# Shaping a minibinder to an oxidoreductase surface

The surface this binder covers consists of short stretches of helix and the loops around them, with hydrophobic side chains lying among charged and polar ones. It belongs to a pyruvate/ketoisovalerate oxidoreductase catalytic domain-containing protein from Bacillota.

Target sequence: MTVKNIFISGVGGQGTILAGKVITRALIEHGFDVKMSEIHGMAQRGGSVVTQIRYGEKVYSPVIEKGKADVLLAFEKLEALRYIDFLSNDGTLILNDLEIPPSTVLAGKEKYPENITEFVKNNIKNALIIDAVSKAKELGDVRVQNIILTGALAKVMSFDEEKFVKVIEEVVPEKYVEINVKAFKLGHKLV

Starting binder, 64 residues: DEDFKLSSSSDFRRLFIRAIVAFIKAIIFGDFNEENAQEFFKMLKFFSEKELKKFSKFVKKFFQ

Predicted structure:
Amino acid sequence: MTVKNIFISGVGGQGTILAGKVITRALIEHGFDVKMSEIHGMAQRGGSVVTQIRYGEKVYSPVIEKGKADVLLAFEKLEALRYIDFLSNDGTLILNDLEIPPSTVLAGKEKYPENITEFVKNNIKNALIIDAVSKAKELGDVRVQNIILTGALAKVMSFDEEKFVKVIEEVVPEKYVEINVKAFKLGHKLV
Amino acid sequence: DEDFKLSSSSDFRRLFIRAIVAFIKAIIFGDFNEENAQEFFKMLKFFSEKELKKFSKFVKKFFQ
């Protein structure tokens, strides 16, 4: 099989690290060779957390070239635009419908861009916009939005749902397993 | 609505998107480098005056 590329971006504190861990381990469970890189943008660059995951029969580097991502999983709307040039022409954008202003906007230096979802709907061939925050609140914990988005990704890429549930049971503390499995299944069903 | 629709030409659309990304990185995140400058030069080199006006109008509306 050809190597597949998953690009994940979010703002610190959104749980992108757990999502990346779950995806990586589930892909290993599928029998793929997997390479992953995490970058924690804490400095002047707005606090992005970027995870690049490549998987297939044999993978030599975790680095994804621009225009080569099969999926861009964006936990925040502006992060989607920031990295949209990584998405391939036939790739899928999975976008969390959430605004988290970066420091320049919070400081009043710039304005948060409007109409991001309209731009995405009109110009990205395969876009899925999910209000994962609202869905997580319905489950009782806003923090599980990351696993809702992971479930959507698993559906888009036709991964084995049971392997993801197994990984969640292994990596998530026992008291949070049930809500995270529900979150995964909910996200998988949404798309 | 039509202000946010891009041409169906895949080459123009991709260059336009890359120019938007470069603009966002420079203006919102203060991240201006040679790679982002190259995206702006590609826009200036390949876009007609009409397309450049569309980009400018799009950016103004998008960031209001």
């Amino acid at each position: 099989m050809t190597v597949k590329n998953i690009f994940i971006s979010g703002v610190g504190g959104q749980g992108t690290i757990l999502a990346g861990k779950v995806i990586t381990r589930a892909l290993i469970e599928h029998g793929f060779d997997v390479k992953m890189s995490e970058i924690h943008g804490m400095a002047q660059r707005g606090g992005s957390v970027v995870t690049q995951i490549r998987y297939g029969e044999k993978v030599y580097s975790p680095v994804i070239e621009k225009g080569k991502a099969d999926v861009l999983l964006a936990f925040e709307k502006l992060e989607a635009l920031r990295y949209i040039d990584f998405l391939s022409n036939d790739g899928t954008l999975i976008l969390n419908d959430l605004e988290i202003p970066p420091s320049t906007v919070l400081a009043g230096k710039e304005k948060y861009p409007e109409n991001i979802t309209e731009f995405v709907k009109n110009n990205i061939k395969n876009a899925l916009i999910i209000d994962a925050v609202s869905k997580a609140k319905e489950l009782g914990d806003v923090r599980v939005q990351n696993i809702i988005l992971t479930g959507a990704l698993a559906k888009v890429m036709s991964f084995d749902e049971e392997k993801f549930v197994k990984v969640i049971e292994e990596v998530v503390p026992e008291k949070y397993v049930e809500i995270n499995v529900k979150a995964f299944k909910l996200g998988h069903k949404l798309v | 609505d039509e202000d946010f629709k891009l041409s169906s030409s895949s080459d123009f659309r991709r260059l336009f998107i890359r120019a938007i990304v470069a603009f966002i990185k420079a203006i919102i995140f203060g991240d201006f480098n040679e790679e982002n400058a190259q995206e702006f030069f590609k826009m200036l080199k390949f876009f007609s005056e009409k397309e450049l006006k569309k980009f400018s109008k799009f950016v103004k509306k998008f960031f209001q």

The binder's first helix lies across the target's Leu78, Leu81, Arg82, Asp85 and Phe119, while its third helix meets the stretch from Pro113 to Phe119. All structures and binding effects described here come from computation, and none from laboratory measurement.

Each round mutates the incumbent, the best binder so far, and is compared with it. Mutated positions always belong to the binder.

## The third helix and the face around Asp85

Round 1 changes Phe4 to Pro, Phe29 to Leu, Asp31 to Glu and Phe62 to Leu. Predicted affinity is about the same, so the starting design remains the incumbent.

Pro4 gives up the phenylalanine's contacts with the target's Asn115, Glu118, Phe119 and Asn123, while Glu31 gains a salt bridge to target Arg82. Leu29 keeps the same partners as before. Leu62 trades a broad packing patch for target Phe119 but still hydrogen bonds through its backbone. Gains and losses may be cancelling.

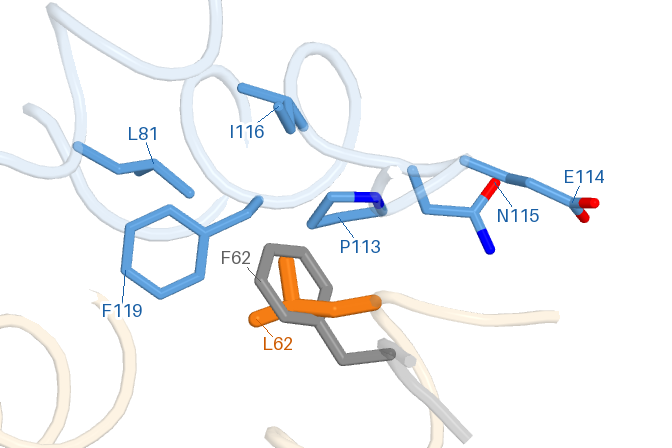
Phe62 to Leu near target Leu81, Pro113 to Ile116 and Phe119, with the old side chain in gray, the new one in orange and target residues in blue. Dashes in these pictures mark polar contacts in a single prediction; the discussion ignores those that don't recur across predictions.

Round 2 combines Ser10 to Arg, Ile17 to Lys, Val21 to Ser and Phe62 to Leu. The result is expected to be a far stronger binder and becomes the incumbent, carrying all four mutations forward.

Ser10 has no lasting contact, whereas Arg10 forms a salt bridge with target Asp90 and a backbone hydrogen bond to Asn89. Ile17 only grazes the target. Lys17 lays its aliphatic stem on target Ile84 and hydrogen bonds to Asn89 and the Leu87 backbone. Ser21 stays against target Asp85, as valine does, but adds hydrogen bonds to it and to the Arg82 backbone. Leu62 packs on target Leu81.

The likely lesson is that this polar edge rewards hydrogen bond donors and positive charge, though no mutation can be credited individually.

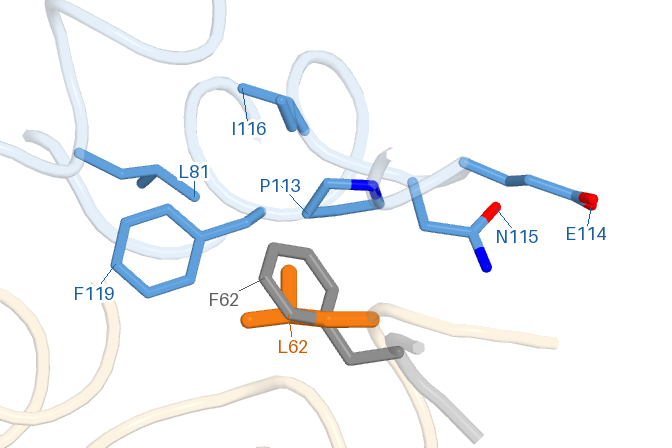
Phe62 to Leu, shown with target Leu81, Pro113, Glu114, Asn115, Ile116 and Phe119.

## Packing near Leu81 and Phe119

Round 3 changes Ile24 to Val. Computed binding holds level, and the incumbent stays. Valine is one carbon shorter yet reaches the same target residues, Leu78, Leu81 and Arg82. Either branched hydrophobic side chain appears to be enough here.

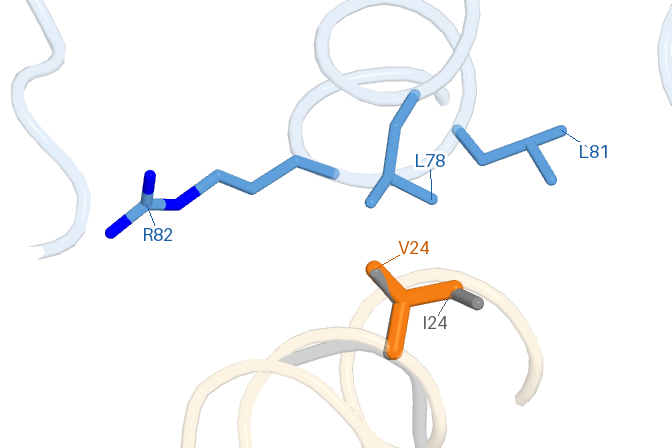
Ile24 to Val beside target Leu78, Leu81 and Arg82.

Round 4 pairs Ala22 to Ile with Phe58 to Ile. This variant ranks better, and both mutations enter the incumbent.

Position 22 makes no steady contact in either form, and Ile58 rests on target Phe119 just as the phenylalanine does. Elsewhere, binder Arg18 gains a salt bridge to target Asp85, and binder Leu62 packs on target Ile116. Binder Lys25 moves away from the like charge of target Lys66, although binder Glu35 also loses its salt bridge there. A subtle reseating of the helices is plausible, but the contacts at the mutated sites do not explain the gain.

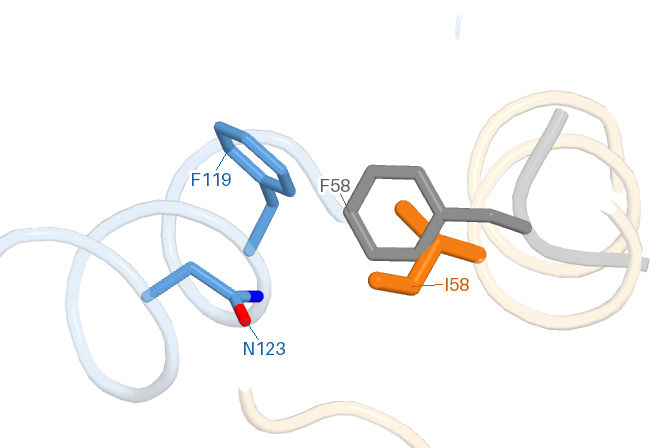
Phe58 to Ile, with target Phe119 and Asn123.

## The N-terminus and the surroundings of Arg82

Round 5 introduces Phe4 to Tyr, Lys5 to Leu, Leu6 to Pro and Lys25 to Phe. Predicted affinity is lower, and the mutations are dropped.

Positions 4 to 6 have no lasting hold on the target before or after. Phe25 keeps the lysine's packing on target Arg82 and adds Tyr83, but binder Arg10 loses its links to target Asn89 and Asp90. Proline cannot donate a backbone hydrogen bond, so Pro6 may disturb the start of the helix that presents Arg10.

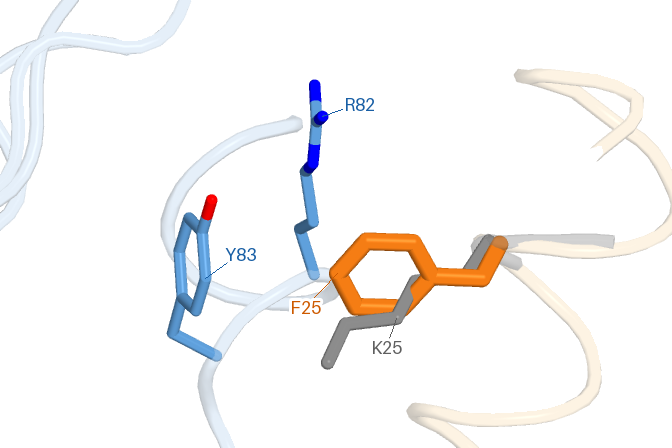
Lys25 to Phe next to target Arg82 and Tyr83.

Round 6 makes Arg18 to Glu and Phe29 to Ser. By the model, this design is far less likely to bind, so the incumbent stands.

Glu18 still touches target Asp85, but an acid now sits where arginine forms a salt bridge. Relief from the like charge of target Lys66 evidently does not compensate. Ser29 is too small to replace the ring's packing on target Leu78, Arg82 and Pro102, and merely brushes Thr104. Either change could be costly.

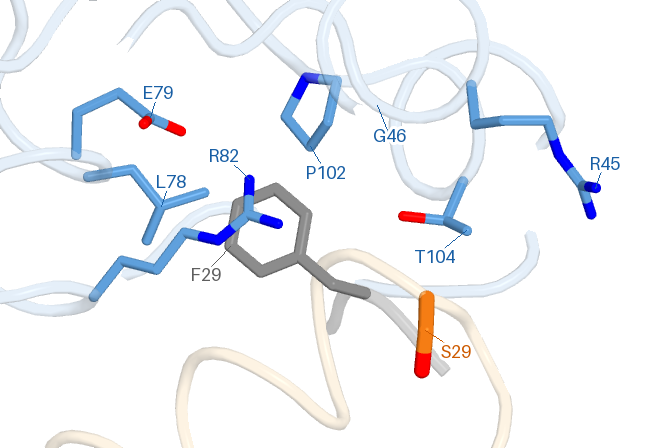
Phe29 to Ser among target residues including Leu78, Arg82, Pro102 and Thr104.

Round 7 tests Arg18 to Leu with Leu62 to Ile. Computed binding goes down, and neither is kept.

Leu18 packs on target Asp85 without offering it a complementary charge. Ile62 retains target Pro113 and Phe119 but loses Leu81 and Ile116, perhaps because branching close to the backbone changes its reach. Binder Lys61 also loses its salt bridge to target Glu118.

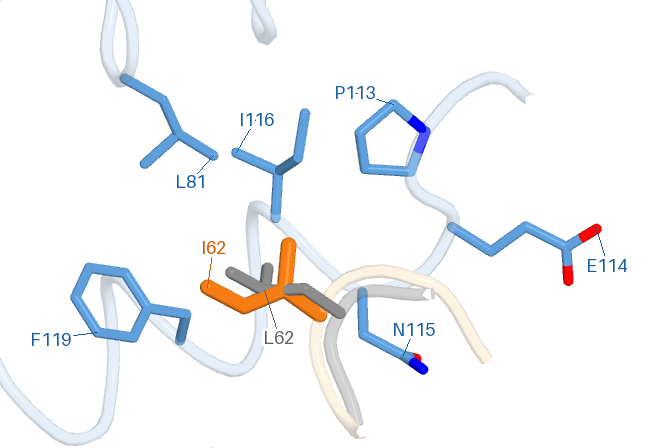
Leu62 to Ile, with target Leu81, Pro113 to Ile116 and Phe119.

## Along the first helix

Round 8 changes Phe16 to Leu alone. Predicted affinity is higher, and this design takes over as the incumbent.

Leu16 preserves the contact with target Phe119 and adds Asn123. Its neighbours also gain packing: binder Lys17 on target Ile124, binder Ile20 on target Leu81, and binder Ile24 on target Arg82. The gain belongs to this one mutation, possibly because a smaller side chain lets the helix settle more snugly.

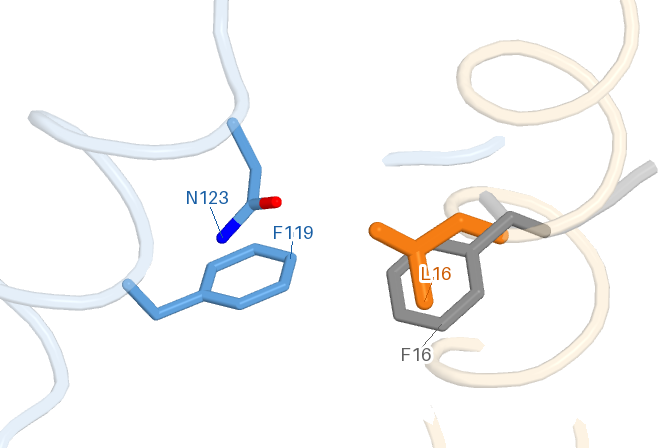
Phe16 to Leu beside target Phe119 and Asn123.

Round 9 brings Ile28 to Thr and Asp31 to Gln. The variant ranks worse and is set aside.

Thr28 keeps the backbone hydrogen bond to target Thr104, but its packing shifts from Pro113 to Leu78. Gln31 hydrogen bonds to target Arg82, where aspartate has no steady contact. That bond may not repay the hydrophobic surface lost at position 28, although the two effects are not separated.

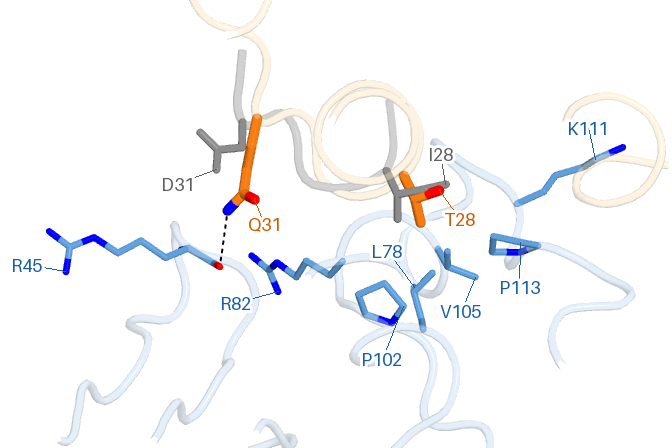
Ile28 to Thr and Asp31 to Gln, with target residues including Leu78, Arg82, Pro102 and Pro113.

## The Asn89 loop, Asp85 and the Pro113 stretch

Round 10 combines Arg14 to Gln, Lys17 to Arg, Lys54 to Glu and Leu62 to Tyr. It is expected to give a weaker binder, and the incumbent is retained.

Positions 14 and 54 are marginal to the interface in both forms. Arg17 keeps the lysine's contacts and adds a hydrogen bond to the backbone of target Leu87. Tyr62, however, leaves target Leu81 and Ile116 for Asn115, Glu118, Phe119 and Asn122. It loses the backbone bond to target Glu114, while binder Lys61 lets go of target Asn115 and Glu118. This rearrangement is a reasonable suspect, as is the reduced positive charge.

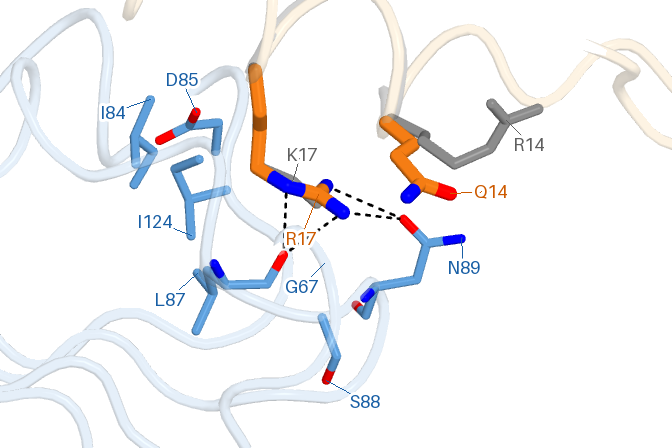
Lys17 to Arg and Arg14 to Gln near target Ile84, Asp85, Leu87, Asn89 and Ile124.

Round 11 makes Arg18 to Gln, Ile20 to Asp, Ser21 to Gln and Leu62 to Tyr. Computed binding goes down sharply, and all four are discarded.

The variant has no reliable predicted placement, so only the old contacts can guide an explanation. Asp20 would put a charge where isoleucine packs on target Leu81 and Phe119. Gln21 may be too long for serine's niche by target Asp85, Gln18 removes a positive charge beside that acid, and Tyr62 adds bulk.

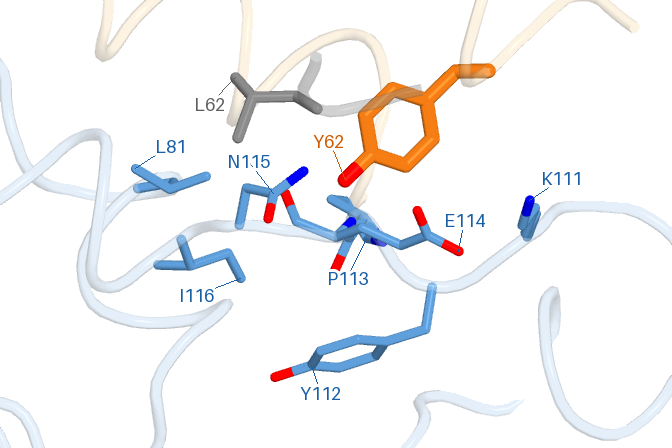
Leu62 to Tyr, with the variant laid onto the earlier design's pose near target Leu81 and Lys111 to Ile116.

Round 12 changes Arg13 to Lys and Ser56 to Glu. The design ranks about equal, leaving the incumbent in place. Both basic residues at position 13 only skim target Asn89, and position 56 has no lasting contact either way. The interface appears to ask little of these sites.

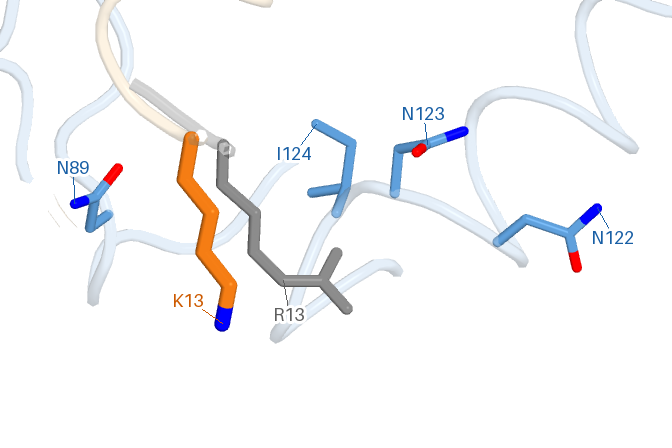
Arg13 to Lys near target Asn89, Asn122, Asn123 and Ile124.

Round 13 pairs Arg18 to Asp with Ser21 to Ile. The model finds this design far less likely to bind, and it is not carried forward.

Again the binder cannot be placed with confidence. Both original residues touch target Asp85. Asp18 would confront it with a like charge, while Ile21 would replace a small hydrogen bond donor with a bulkier nonpolar group. These probably compound each other.

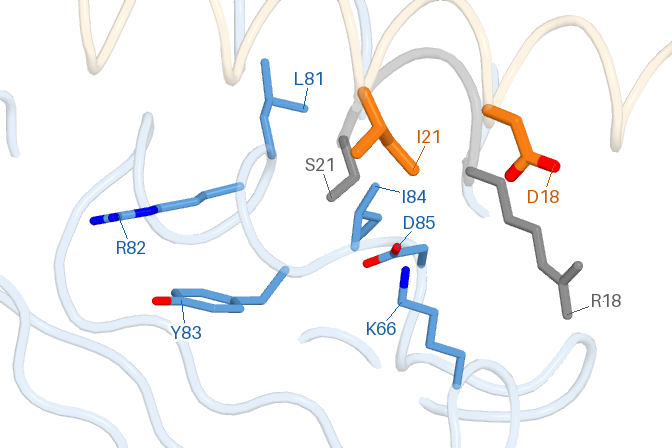
Ser21 to Ile and Arg18 to Asp, with target Lys66 and Leu81 to Asp85.

## The tip of the first helix

Round 14 changes only Phe29 to Leu. Predicted affinity is lower, so phenylalanine stays.

Leu29 holds target Arg82 and Pro102 but misses Leu78, and binder Ile28 shifts from target Pro113 to Leu78. The broad ring seems to fill this site better. In round 1, leucine does reach target Leu78, so its cost may depend on the surrounding sequence or be masked there by other mutations.

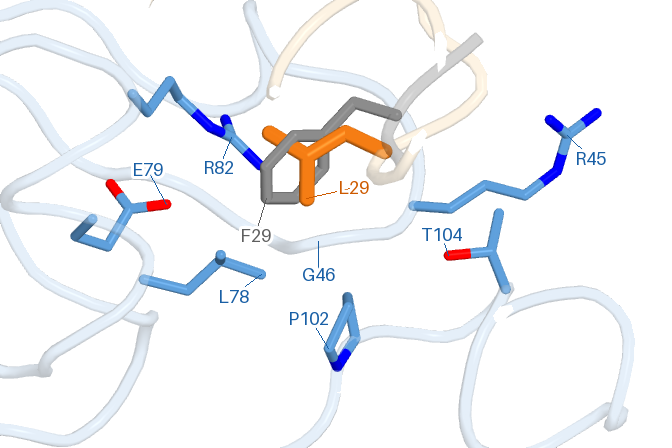
Phe29 to Leu, with target residues including Leu78, Arg82 and Pro102.

Round 15 changes Ile27 to Lys. Computed binding is essentially unchanged, and the incumbent remains. Lysine turns a glancing contact with target Glu110 into a salt bridge. Such a pair at the rim may gain little over the interactions each charge already has with water.

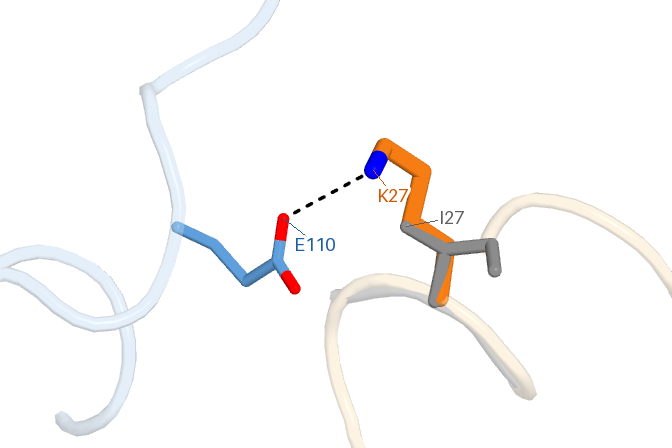
Ile27 to Lys beside target Glu110.

## The whole interface

The best design overall comes from round 8. It carries Arg10, Leu16, Lys17, Ser21, Ile22, Ile58 and Leu62, ranks far better than the start and has a confidently predicted interface.

Final binder: DEDFKLSSSRDFRRLLKRAISIFIKAIIFGDFNEENAQEFFKMLKFFSEKELKKFSKIVKKLFQ

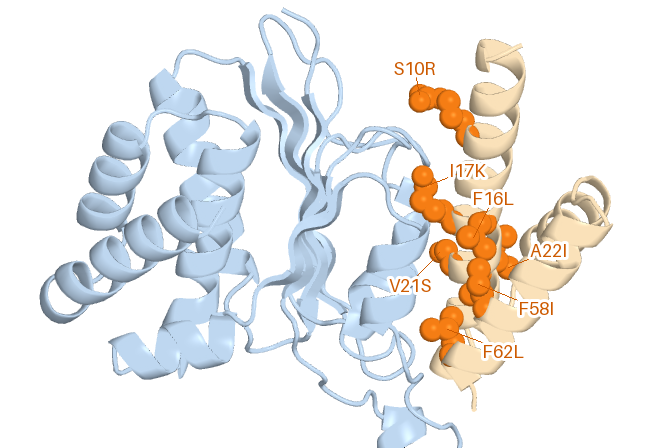
The final complex, with the target in pale blue, the binder in pale orange and side chains that differ from the start as orange spheres.

The predictions favor a binder with a hydrophobic centre. Aliphatic side chains at binder positions 16, 20, 24, 58 and 62 cover the target's Leu78, Leu81, Ile116 and Phe119, with valine tolerated at 24. At the helix tip, binder Ile28 meets target Pro113, and binder Phe29 spans target Leu78, Arg82 and Pro102. Single mutations support leucine over phenylalanine at 16, and the reverse at 29.

Along the target's Asp85, Asn89 and Asp90, the predictions favor basic residues at binder positions 10, 17 and 18 and a small hydrogen bond donor at 21. This evidence comes from combined mutations, as does the case against acids at 18 or 20, bulky residues at 21, small polar residues at 28 or 29, and isoleucine or tyrosine at 62. An added salt bridge at the rim is not, by itself, predicted to strengthen binding.